Researcher: The target is a winged helix-turn-helix domain-containing protein from Syntrophoarchaeum, with this sequence: MEERIGITAGKVWHLLSERGELALTNIVKEIDEPPSMVYMAIGWLAREGKLEFMASRRGRGQRVVLKGW

The starting antibody Fv, numbered sequentially along each chain, is: VH: EVQLVESGGDLVKPGGSLKLSCAASGFTFSKKQMSWVRQTPDKRLEWVATIGSSGGTTYYPDTVKGRFTISRDNAKNTLYLQMSSLKSEDTAMYYCTRLSIIGSSGMRVFLYWGQGTSVTVSS VL: NIMMTQSPSSLAVSAGEKVTMNCKSSQSLLDDFQGKNVLAWYQQKPGQSPKLLIYWASTRYSGVPDRFTGSGSGTDFTLTISSVQTEDLAVYYCHQSLEASSITFGGGTKLEIK

Predicted starting complex, target first:
């Protein structure tokens, strides 16, 4: 379980590194892991100070970038 | 085969404006971050702008912030650099480059470069 | 902003000789999350665009000959060419991309073959 969260966090990090910015819902949709696992991985990265969250300009929801990127 | 082709370089006077274009092919343009890097006559390389895959996030060094605007049209697979308030220090070869991730851990590098388009700012 | 300083600015050697060039950053390039140094080396031959040689300070990019070796960590990095070939005539740049708001290159080291 704990190891799987770490692996999923790596997938989220790599995706954001490649794209620069994504809506939170698209991160969950694009990662081939259960949504609960992806959200836990996002929480892990946020706790580590690796993410920034910002309001979506057009719709509701949040957009996510790597902090510093 | 990844291809990046810059255009729009010209001779302009100080204070002028210029818009550069970069036509991209051979990859899914809308899923990749893109950058402009310039090379000055003394052969120094200087990063000038980066844009996220959706166009929602942009980054600039202080040297061009407020004067240059990076943008993209994902429907046309085209990257742009709008330059204004041009100075002699902006004279350079401007390269379009894809910001690429390599390795399983992912390091961001400039892996693919165009041939460049030349900008000269002179009286 | 992370400053990158390369030395020497130029050098000339005979084919077959060993070449060492240095790159120093104004702050550590170690990425705490990845545990790796966010430093790349590029080669630019006359009339060409830059090409990636080394990433993560010491990993050769695909197709780069074994004579190219990157080393160093933290703030001090080295590119070594163990037996210089005539086709190695180029300017070599170090580059850091630790954060999006500060992507910087060294001033370059020009390698000439006597």
């Amino acid at each position: 379980m704990e190891e799987r969260i770490g692996i999923t966090a790596g997938k989220v990090w790599h995706l954001l590194s490649e794209r620069g910015e994504l809506a939170l819902t698209n991160i969950v949709k694009e990662i081939d892991e259960p949504p609960s696992m992806v959200y836990m991985a996002i929480g892990w990265l946020a706790r580590e100070g690796k993410l920034e969250f910002m309001a979506s300009r057009r719709g509701r929801g949040q957009r996510v970038v790597l902090k510093g990127w | 085969e990844v291809q990046l082709v810059e255009s729009g370089g010209d001779l302009v006077k100080p204070g002028g404006s210029l818009k550069l274009s970069c036509a991209a092919s051979g990859f899914t343009f809308s899923k990749k971050q893109m950058s402009w890097v310039r090379q000055t006559p003394d052969k120094r390389l200087e990063w000038v702008a980066t844009i996220g895959s959706s166009g929602g996030t942009t980054y600039y060094p202080d040297t061009v912030k407020g004067r240059f605007t990076i943008s993209r049209d994902n429907a046309k697979n085209t990257l742009y650099l709008q330059m204004s308030s041009l100075k002699s220090e902006d004279t350079a070869m401007y390269y379009c480059t894809r910001l690429s991730i390599i390795g399983s851990s992912g390091m961001r590098v400039f892996l693919y470069w165009g041939q460049g388009t030349s900008v000269t700012v002179s009286s | 902003n992370i400053m990158m300083t390369q030395s020497p600015s130029s050098l000339a050697v005979s084919a077959g000789e060993k070449v060492t060039m240095n790159c120093k950053s104004s702050q550590s390039l170690l990425d705490d999350f990845q545990g790796k140094n966010v430093l790349a080396w590029y080669q630019q031959k006359p009339g060409q665009s830059p090409k990636l040689l080394i990433y993560w300070a010491s990993t050769r990019y695909s197709g780069v000959p074994d004579r190219f070796t990157g080393s160093g960590s933290g703030t001090d990095f080295t590119l070594t060419i163990s037996s210089v070939q005539t086709e190695d005539l180029a300017v070599y740049y170090c580059h850091q991309s630790l954060e999006a708001s500060s992507i910087t290159f060294g001033g370059g080291t020009k390698l000439e073959i006597k």

Modeller: All the structures and binding outcomes here are computed predictions, and none comes from an assay.

Researcher: What does heavy S54T, in CDR-H2, do?

Modeller: Heavy Ser54 only grazes target Arg63. With threonine, predicted binding is improved, and this becomes the running best. Thr54 hydrogen-bonds to Arg63, perhaps because its branched side chain holds the hydroxyl in a more useful orientation.

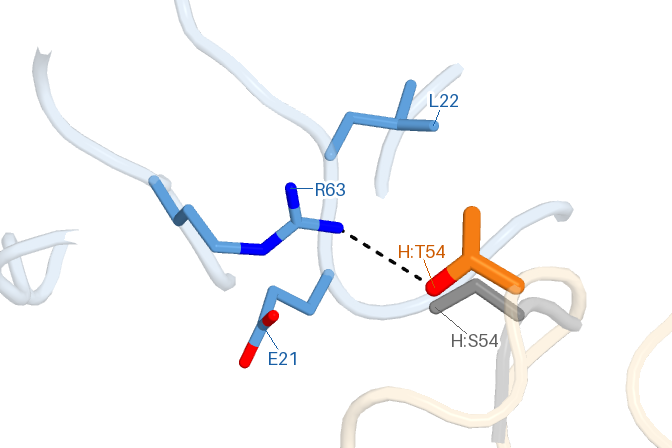
Heavy S54T near target Glu21, Leu22 and Arg63, with the old side chain gray, the new one orange and target residues blue. Only one of the repeated predictions is pictured each time, with dashes for its possible hydrogen bonds; some don't hold up in repeat predictions, and the text doesn't count them.

Researcher: What about heavy T54S together with light E99D?

Modeller: Heavy Thr54 has that bond to Arg63, while light Glu99 in CDR-L3 brushes target Gly68 and Trp69. Predicted binding is reduced. Asp99 rests against Gly68, but Ser54 loses the hydrogen bond. Undoing the previous gain is the likely cause, though the aspartate may contribute.

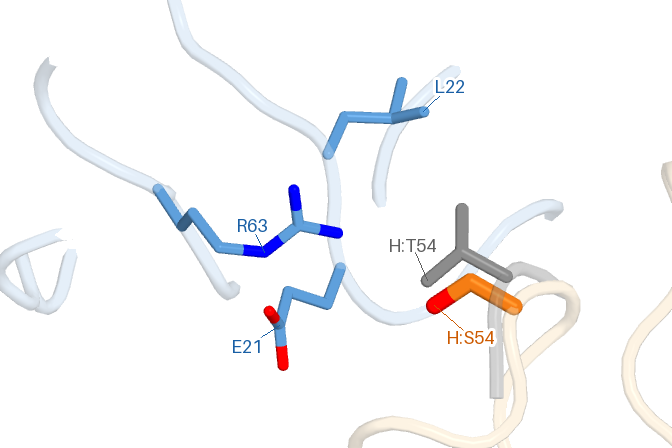
Heavy T54S beside target Glu21, Leu22 and Arg63.

Researcher: And light A100L?

Modeller: This CDR-L3 alanine lies against target Trp69 and makes a backbone hydrogen bond with Gly68. Leucine leaves predicted binding sharply reduced, with no reliable docked arrangement. Where two backbones come this close, there may be little room for a large side chain.

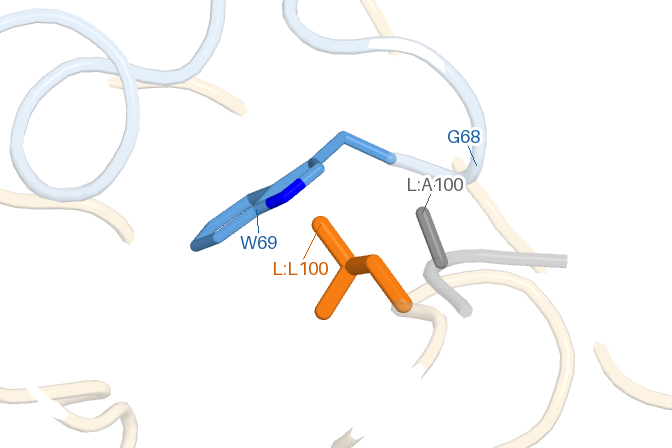
Light A100L next to target Gly68 and Trp69.

Researcher: Suppose heavy T57P is paired with light A100V.

Modeller: Heavy Thr57 in CDR-H2 leans on target Glu21, and light Ala100 meets Gly68 and Trp69. Predicted binding is greatly reduced, and the complex cannot be placed with confidence. Valine could crowd the same spot as leucine, but this design cannot separate that from the proline's effect.

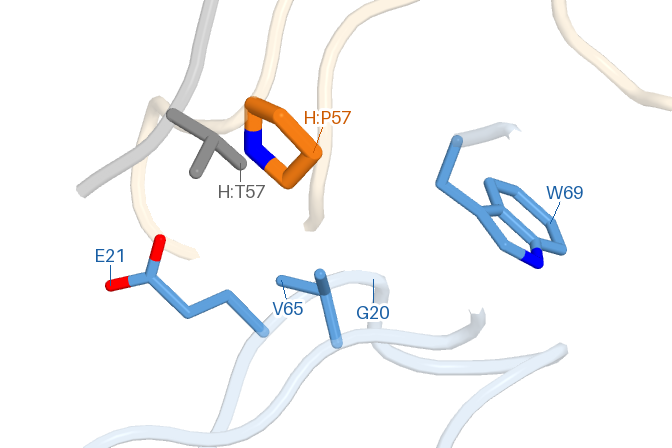
Heavy T57P with target Gly20, Glu21, Val65 and Trp69.

Researcher: How do heavy T54R and Y59R fare?

Modeller: In CDR-H2, Thr54 hydrogen-bonds to target Arg63, and Tyr59 to the backbone of target Trp69. The pair gives much reduced predicted binding and no trustworthy pose. Both hydroxyls are gone, and a positive charge near Arg63 could be repelled, although neither change is isolated.

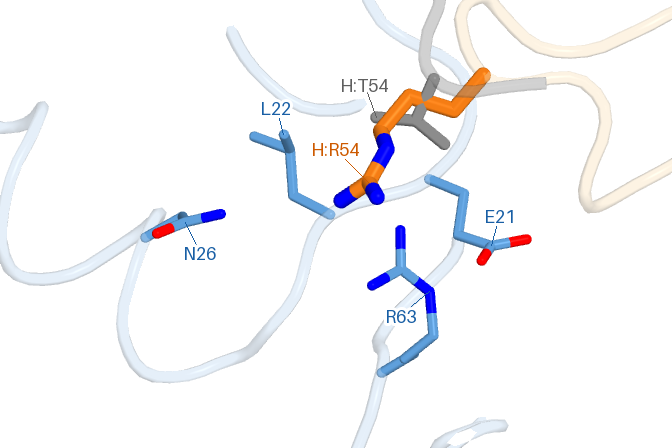
Heavy T54R among target Glu21, Leu22, Asn26 and Arg63.

Researcher: What happens with heavy I101L and R108M in CDR-H3?

Modeller: Ile101 sits on the target helix at His14, Ser17 and Glu18, while Arg108 lies against Ser17 and Trp69. Predicted binding is strongly reduced, and the docking is too uncertain to read contacts from. Leucine moves the side chain's branch point and methionine removes a charge and hydrogen-bond donors, so either could matter.

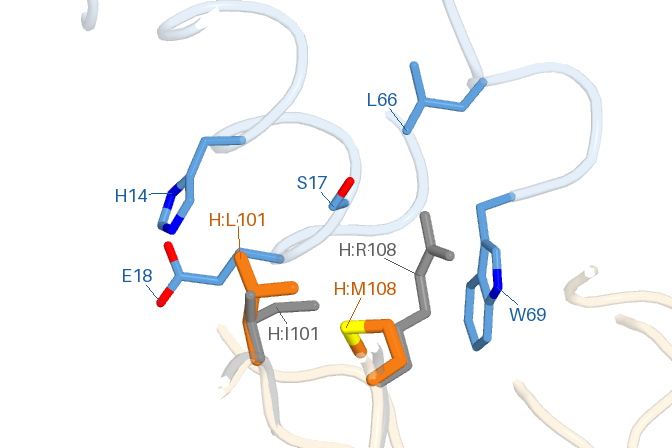
Heavy I101L and R108M near target His14, Ser17, Glu18 and Trp69.

Researcher: What if heavy T57P goes with light F33R?

Modeller: Heavy Thr57 touches target Glu21, and light Phe33 in CDR-L1 covers target Trp13, Leu45 and Lys50. Here predicted binding is improved, so both changes enter the running best.

Light Arg33 only skims Lys50, but heavy Pro57 fits against target Gly20, Glu21 and Val65. Heavy Thr54 and Gly56 gain hydrogen bonds to the Glu21 backbone, and heavy Arg108 gains one to the Trp69 backbone. Some contacts go, including the salt bridge from heavy Lys32 to target Glu18. Proline may stiffen CDR-H2 in a shape that matches the target loop, though the credit belongs to the pair. This also points to light Val100 as the trouble in the earlier proline design.

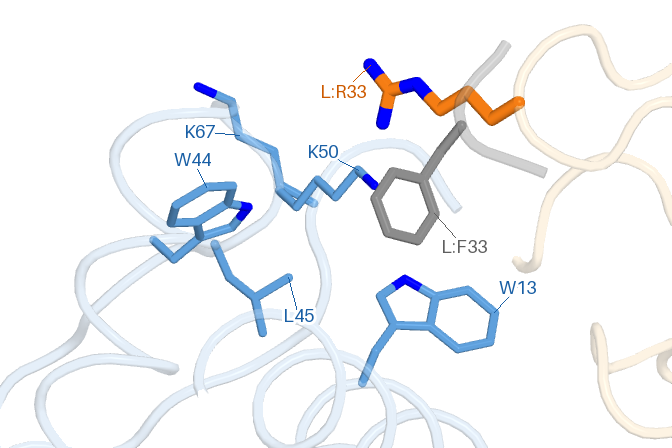
Light F33R near target Trp13, Leu45 and Lys50.

Researcher: What comes of heavy I101V with light E99S?

Modeller: Heavy Ile101 now contacts target Ser17, Glu18 and Trp69, and light Glu99 hardly reaches Trp69. Predicted binding is essentially unchanged, so the running best stays. Both replacements keep those contacts, and the backbone of heavy Lys31 adds a hydrogen bond to target Arg19. Valine shares isoleucine's branching close to the backbone, which may be enough here.

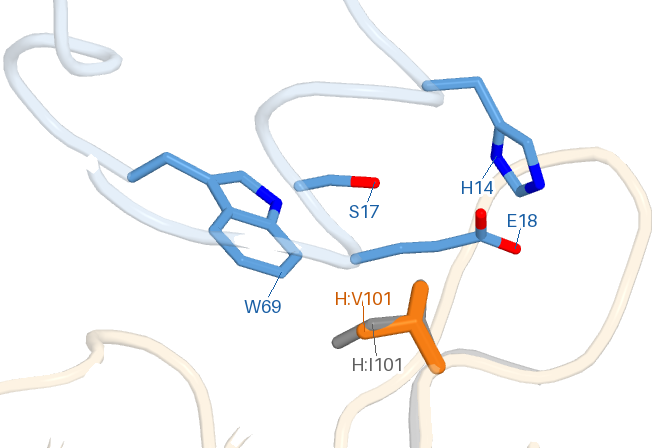
Heavy I101V against target His14, Ser17, Glu18 and Trp69.

Researcher: And heavy S104H with R108Y?

Modeller: Ser104 in CDR-H3 grazes target His14, while Arg108 lies on target Trp69 and bonds to its backbone. These changes leave predicted binding markedly reduced. His104 stays peripheral, and Tyr108 leans on target Ser17, hydrogen-bonding to its backbone and to Trp69. Those bonds may be a poor substitute for arginine's charge and reach, but the histidine cannot be ruled out.

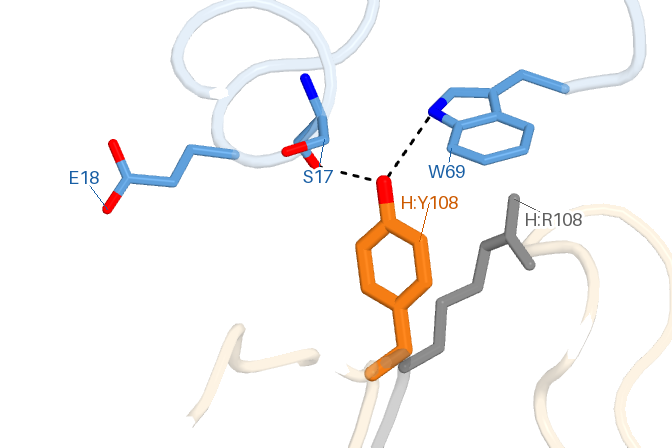
Heavy R108Y with target Ser17, Glu18 and Trp69.

Researcher: How about heavy S53Q and light E99W?

Modeller: Heavy Ser53 in CDR-H2 nestles against target Arg19, bonding to its backbone through both side chain and backbone. Light Glu99 just brushes Trp69. Predicted binding is heavily reduced, and no convincing complex emerges. Glutamine is probably too long for serine's close fit, though the bulky tryptophan could also interfere.

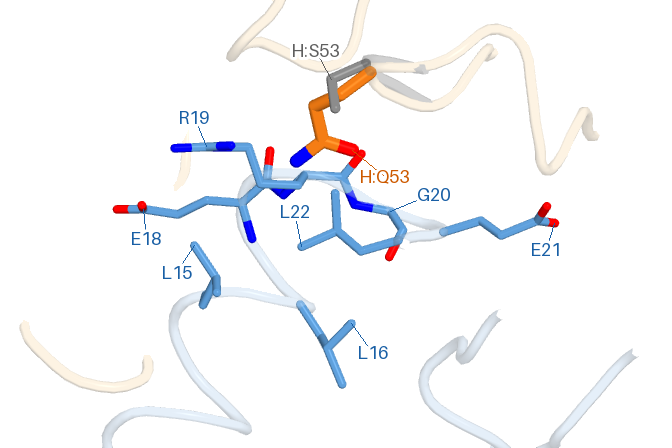
Heavy S53Q, laid onto the earlier design's pose, near target Glu18, Arg19, Gly20 and Glu21.

Researcher: What do heavy K31R and G103V do?

Modeller: Lys31 in CDR-H1 lies against target Arg19 despite their like charges, and Gly103 in CDR-H3 has no lasting contact. Predicted binding is reduced by a wide margin. Arg31 keeps the same charge pairing, and Val103 grazes target His14. Heavy Arg108 and light Ala100 both lose their bonds to the Trp69 backbone, with Arg108 turning toward target Ser17. Replacing a flexible glycine might reshape CDR-H3, but the two changes remain entangled.

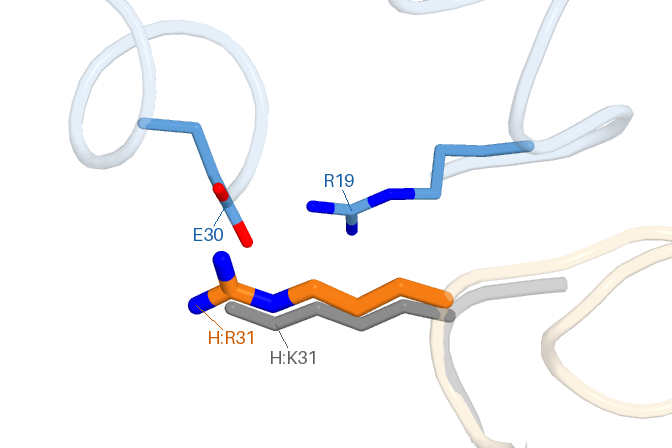
Heavy K31R near target Arg19 and Glu30.

Researcher: What about heavy T54G with light Q34V?

Modeller: Heavy Thr54 bonds to both target Arg63 and the Glu21 backbone, whereas light Gln34 in CDR-L1 makes only glancing contact with Trp13 and Trp69. Predicted binding is severely reduced, without a dependable pose. Glycine removes the hydroxyl and may loosen the loop, making it the likelier cause, though valine may share the blame.

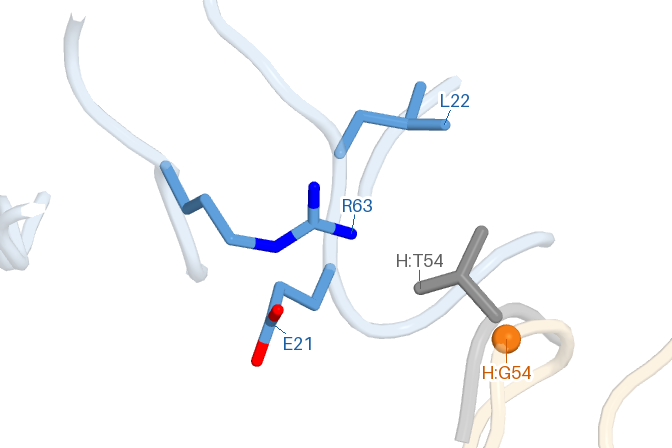
Heavy T54G beside target Glu21, Leu22 and Arg63.

Researcher: Suppose heavy I101L is combined with light A100G.

Modeller: Heavy Ile101 touches target Ser17, Glu18 and Trp69, and light Ala100 now pairs its backbone with that of Trp69. The result is greatly reduced predicted binding. Leu101 trades Trp69 for target His14, while Gly100 makes backbone bonds with both Gly68 and Trp69. Other heavy residues gather on Trp69, and heavy Gln33 leaves target Arg19. Leucine's shape or glycine's flexibility may unsettle the fit, but the contacts do not say which.

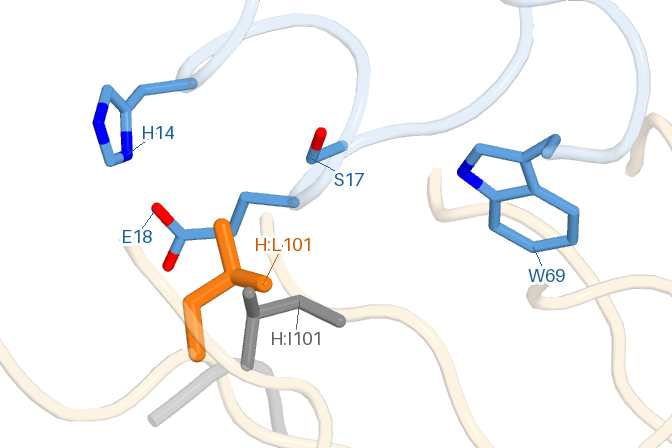
Heavy I101L with target His14, Ser17, Glu18 and Trp69.

Researcher: And heavy I101V alone?

Modeller: Ile101 again starts against target Ser17, Glu18 and Trp69. Predicted binding is practically unchanged, and the change is not kept. Valine touches all three, although heavy Arg108 loses its bond to the Trp69 backbone. Isoleucine's extra carbon seems dispensable.

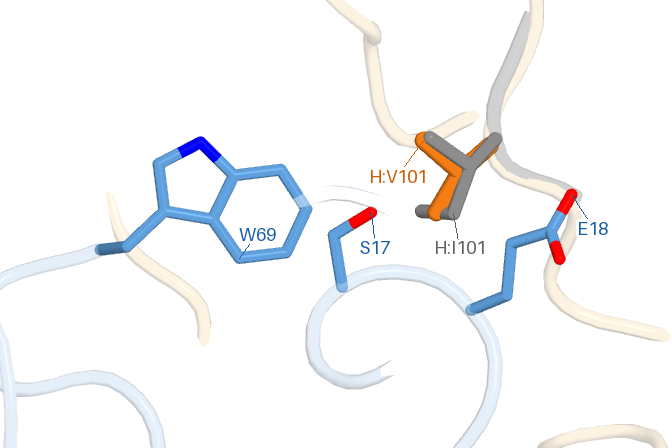
Heavy I101V next to target Ser17, Glu18 and Trp69.

Researcher: What if heavy S100D accompanies heavy I101V?

Modeller: Ser100 in CDR-H3 has no consistent target contact, and Ile101 has the same three partners. Together the changes give improved predicted binding, and both join the running best. Val101 keeps those partners, and Asp100 makes no steady contact either. Since valine alone is neutral, aspartate appears responsible, at least alongside valine. Heavy Lys31 gains its backbone bond to target Arg19, but that also appears in a design with no benefit. The contacts leave the gain unexplained, though an effect on loop shape or charge is possible.

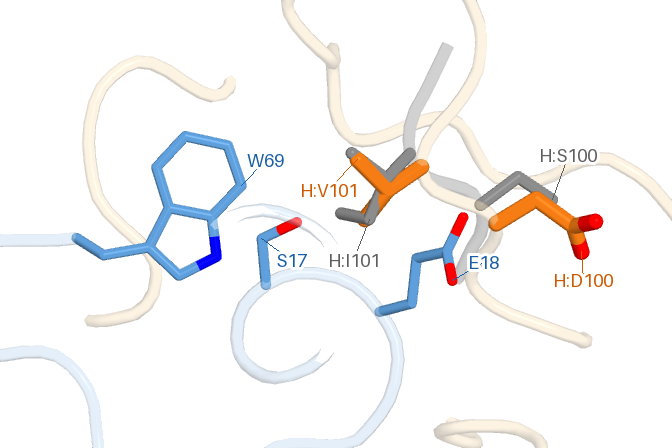
Heavy S100D and I101V near target Ser17, Glu18 and Trp69.

Researcher: How do heavy T54S and P57T fare?

Modeller: Thr54 bonds to target Arg63 and the Glu21 backbone, and Pro57 rests on Gly20, Glu21 and Val65. Restoring the starting residues leaves predicted binding sharply reduced. Both hydrogen-bond to Glu21, but the Arg63 bond and the packing on Gly20 and Val65 disappear, as do the backbone bonds from heavy Lys31 and Gly56. The threonine and proline together seem to hold CDR-H2 in register with the target loop.

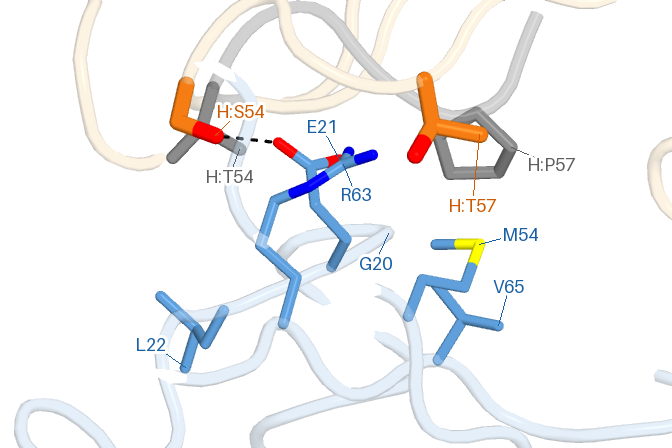
Heavy T54S and P57T with target Gly20, Glu21, Arg63 and Val65.

Researcher: What does light E99S do by itself?

Modeller: Light Glu99 only skims target Trp69. Predicted binding is about unchanged, so glutamate stays. Serine makes the same faint contact, suggesting that the negative charge contributes little here.

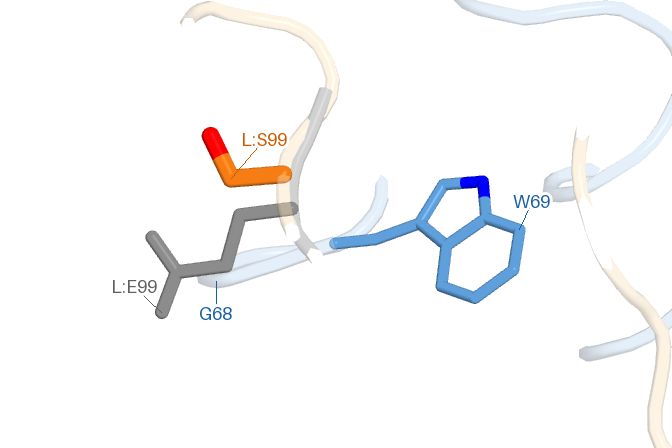
Light E99S near target Gly68 and Trp69.

Researcher: And heavy R108S?

Modeller: Heavy Arg108 lies along target Trp69 and hydrogen-bonds to its backbone. With serine, predicted binding is strongly reduced. Ser108 still touches Trp69 but loses the bond, and heavy Val101 and light Ala100 lose their contacts with it too. New contacts from heavy Leu99 and light Ser97 and Leu98 do not compensate. Arginine's long, charged side chain probably helps seat Trp69 between the two chains.

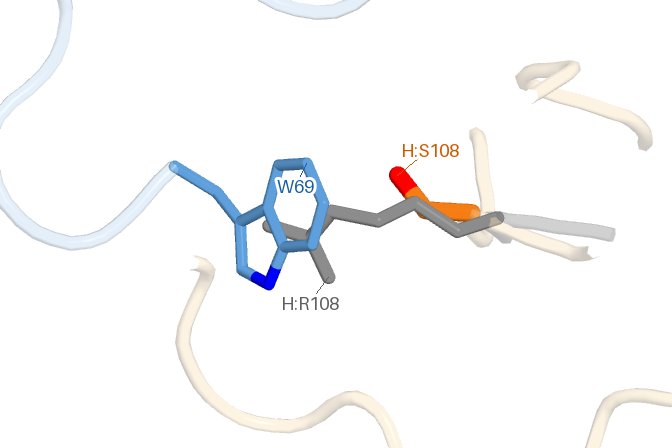
Heavy R108S beside target Trp69.

Researcher: Which design is best overall?

Modeller: The one carrying heavy S54T, T57P, S100D and I101V with light F33R. Its predicted binding is greatly improved over the start, and its interface is modelled with confidence. Its sequence is: VH: EVQLVESGGDLVKPGGSLKLSCAASGFTFSKKQMSWVRQTPDKRLEWVATIGSTGGPTYYPDTVKGRFTISRDNAKNTLYLQMSSLKSEDTAMYYCTRLDVIGSSGMRVFLYWGQGTSVTVSS VL: NIMMTQSPSSLAVSAGEKVTMNCKSSQSLLDDRQGKNVLAWYQQKPGQSPKLLIYWASTRYSGVPDRFTGSGSGTDFTLTISSVQTEDLAVYYCHQSLEASSITFGGGTKLEIK

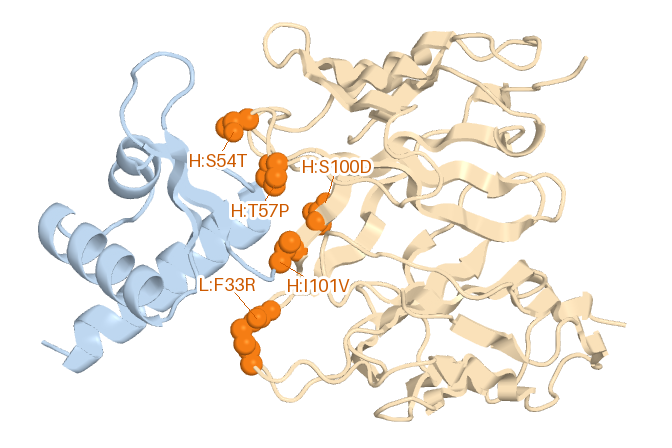
The final complex, with the target pale blue, the binder pale orange and side chains that differ from the start as orange spheres.

Researcher: What does this target want from a binder?

Modeller: The predictions favor a close grip on the target backbone from Ser17 to Glu21. Heavy Lys31, Gln33, Ser53 and Gly56 supply hydrogen bonds there. Threonine at heavy 54 links Glu21 and Arg63, and proline at heavy 57 covers Gly20, Glu21 and Val65.

At the other anchor, target Trp69, they favor arginine at heavy 108, a small alanine at light 100, and valine or isoleucine at heavy 101. Aspartate at heavy 100 appears to help indirectly. Light 99 accepts serine, and the aromatic ring at light 33 seems dispensable, with arginine there ending up against target Trp13.

They argue against bulk at light 100, shortening heavy Arg108 and replacing heavy Thr54. Glutamine at heavy 53, leucine at heavy 101 and valine at heavy 103 are also suspect, though each appears only alongside another change.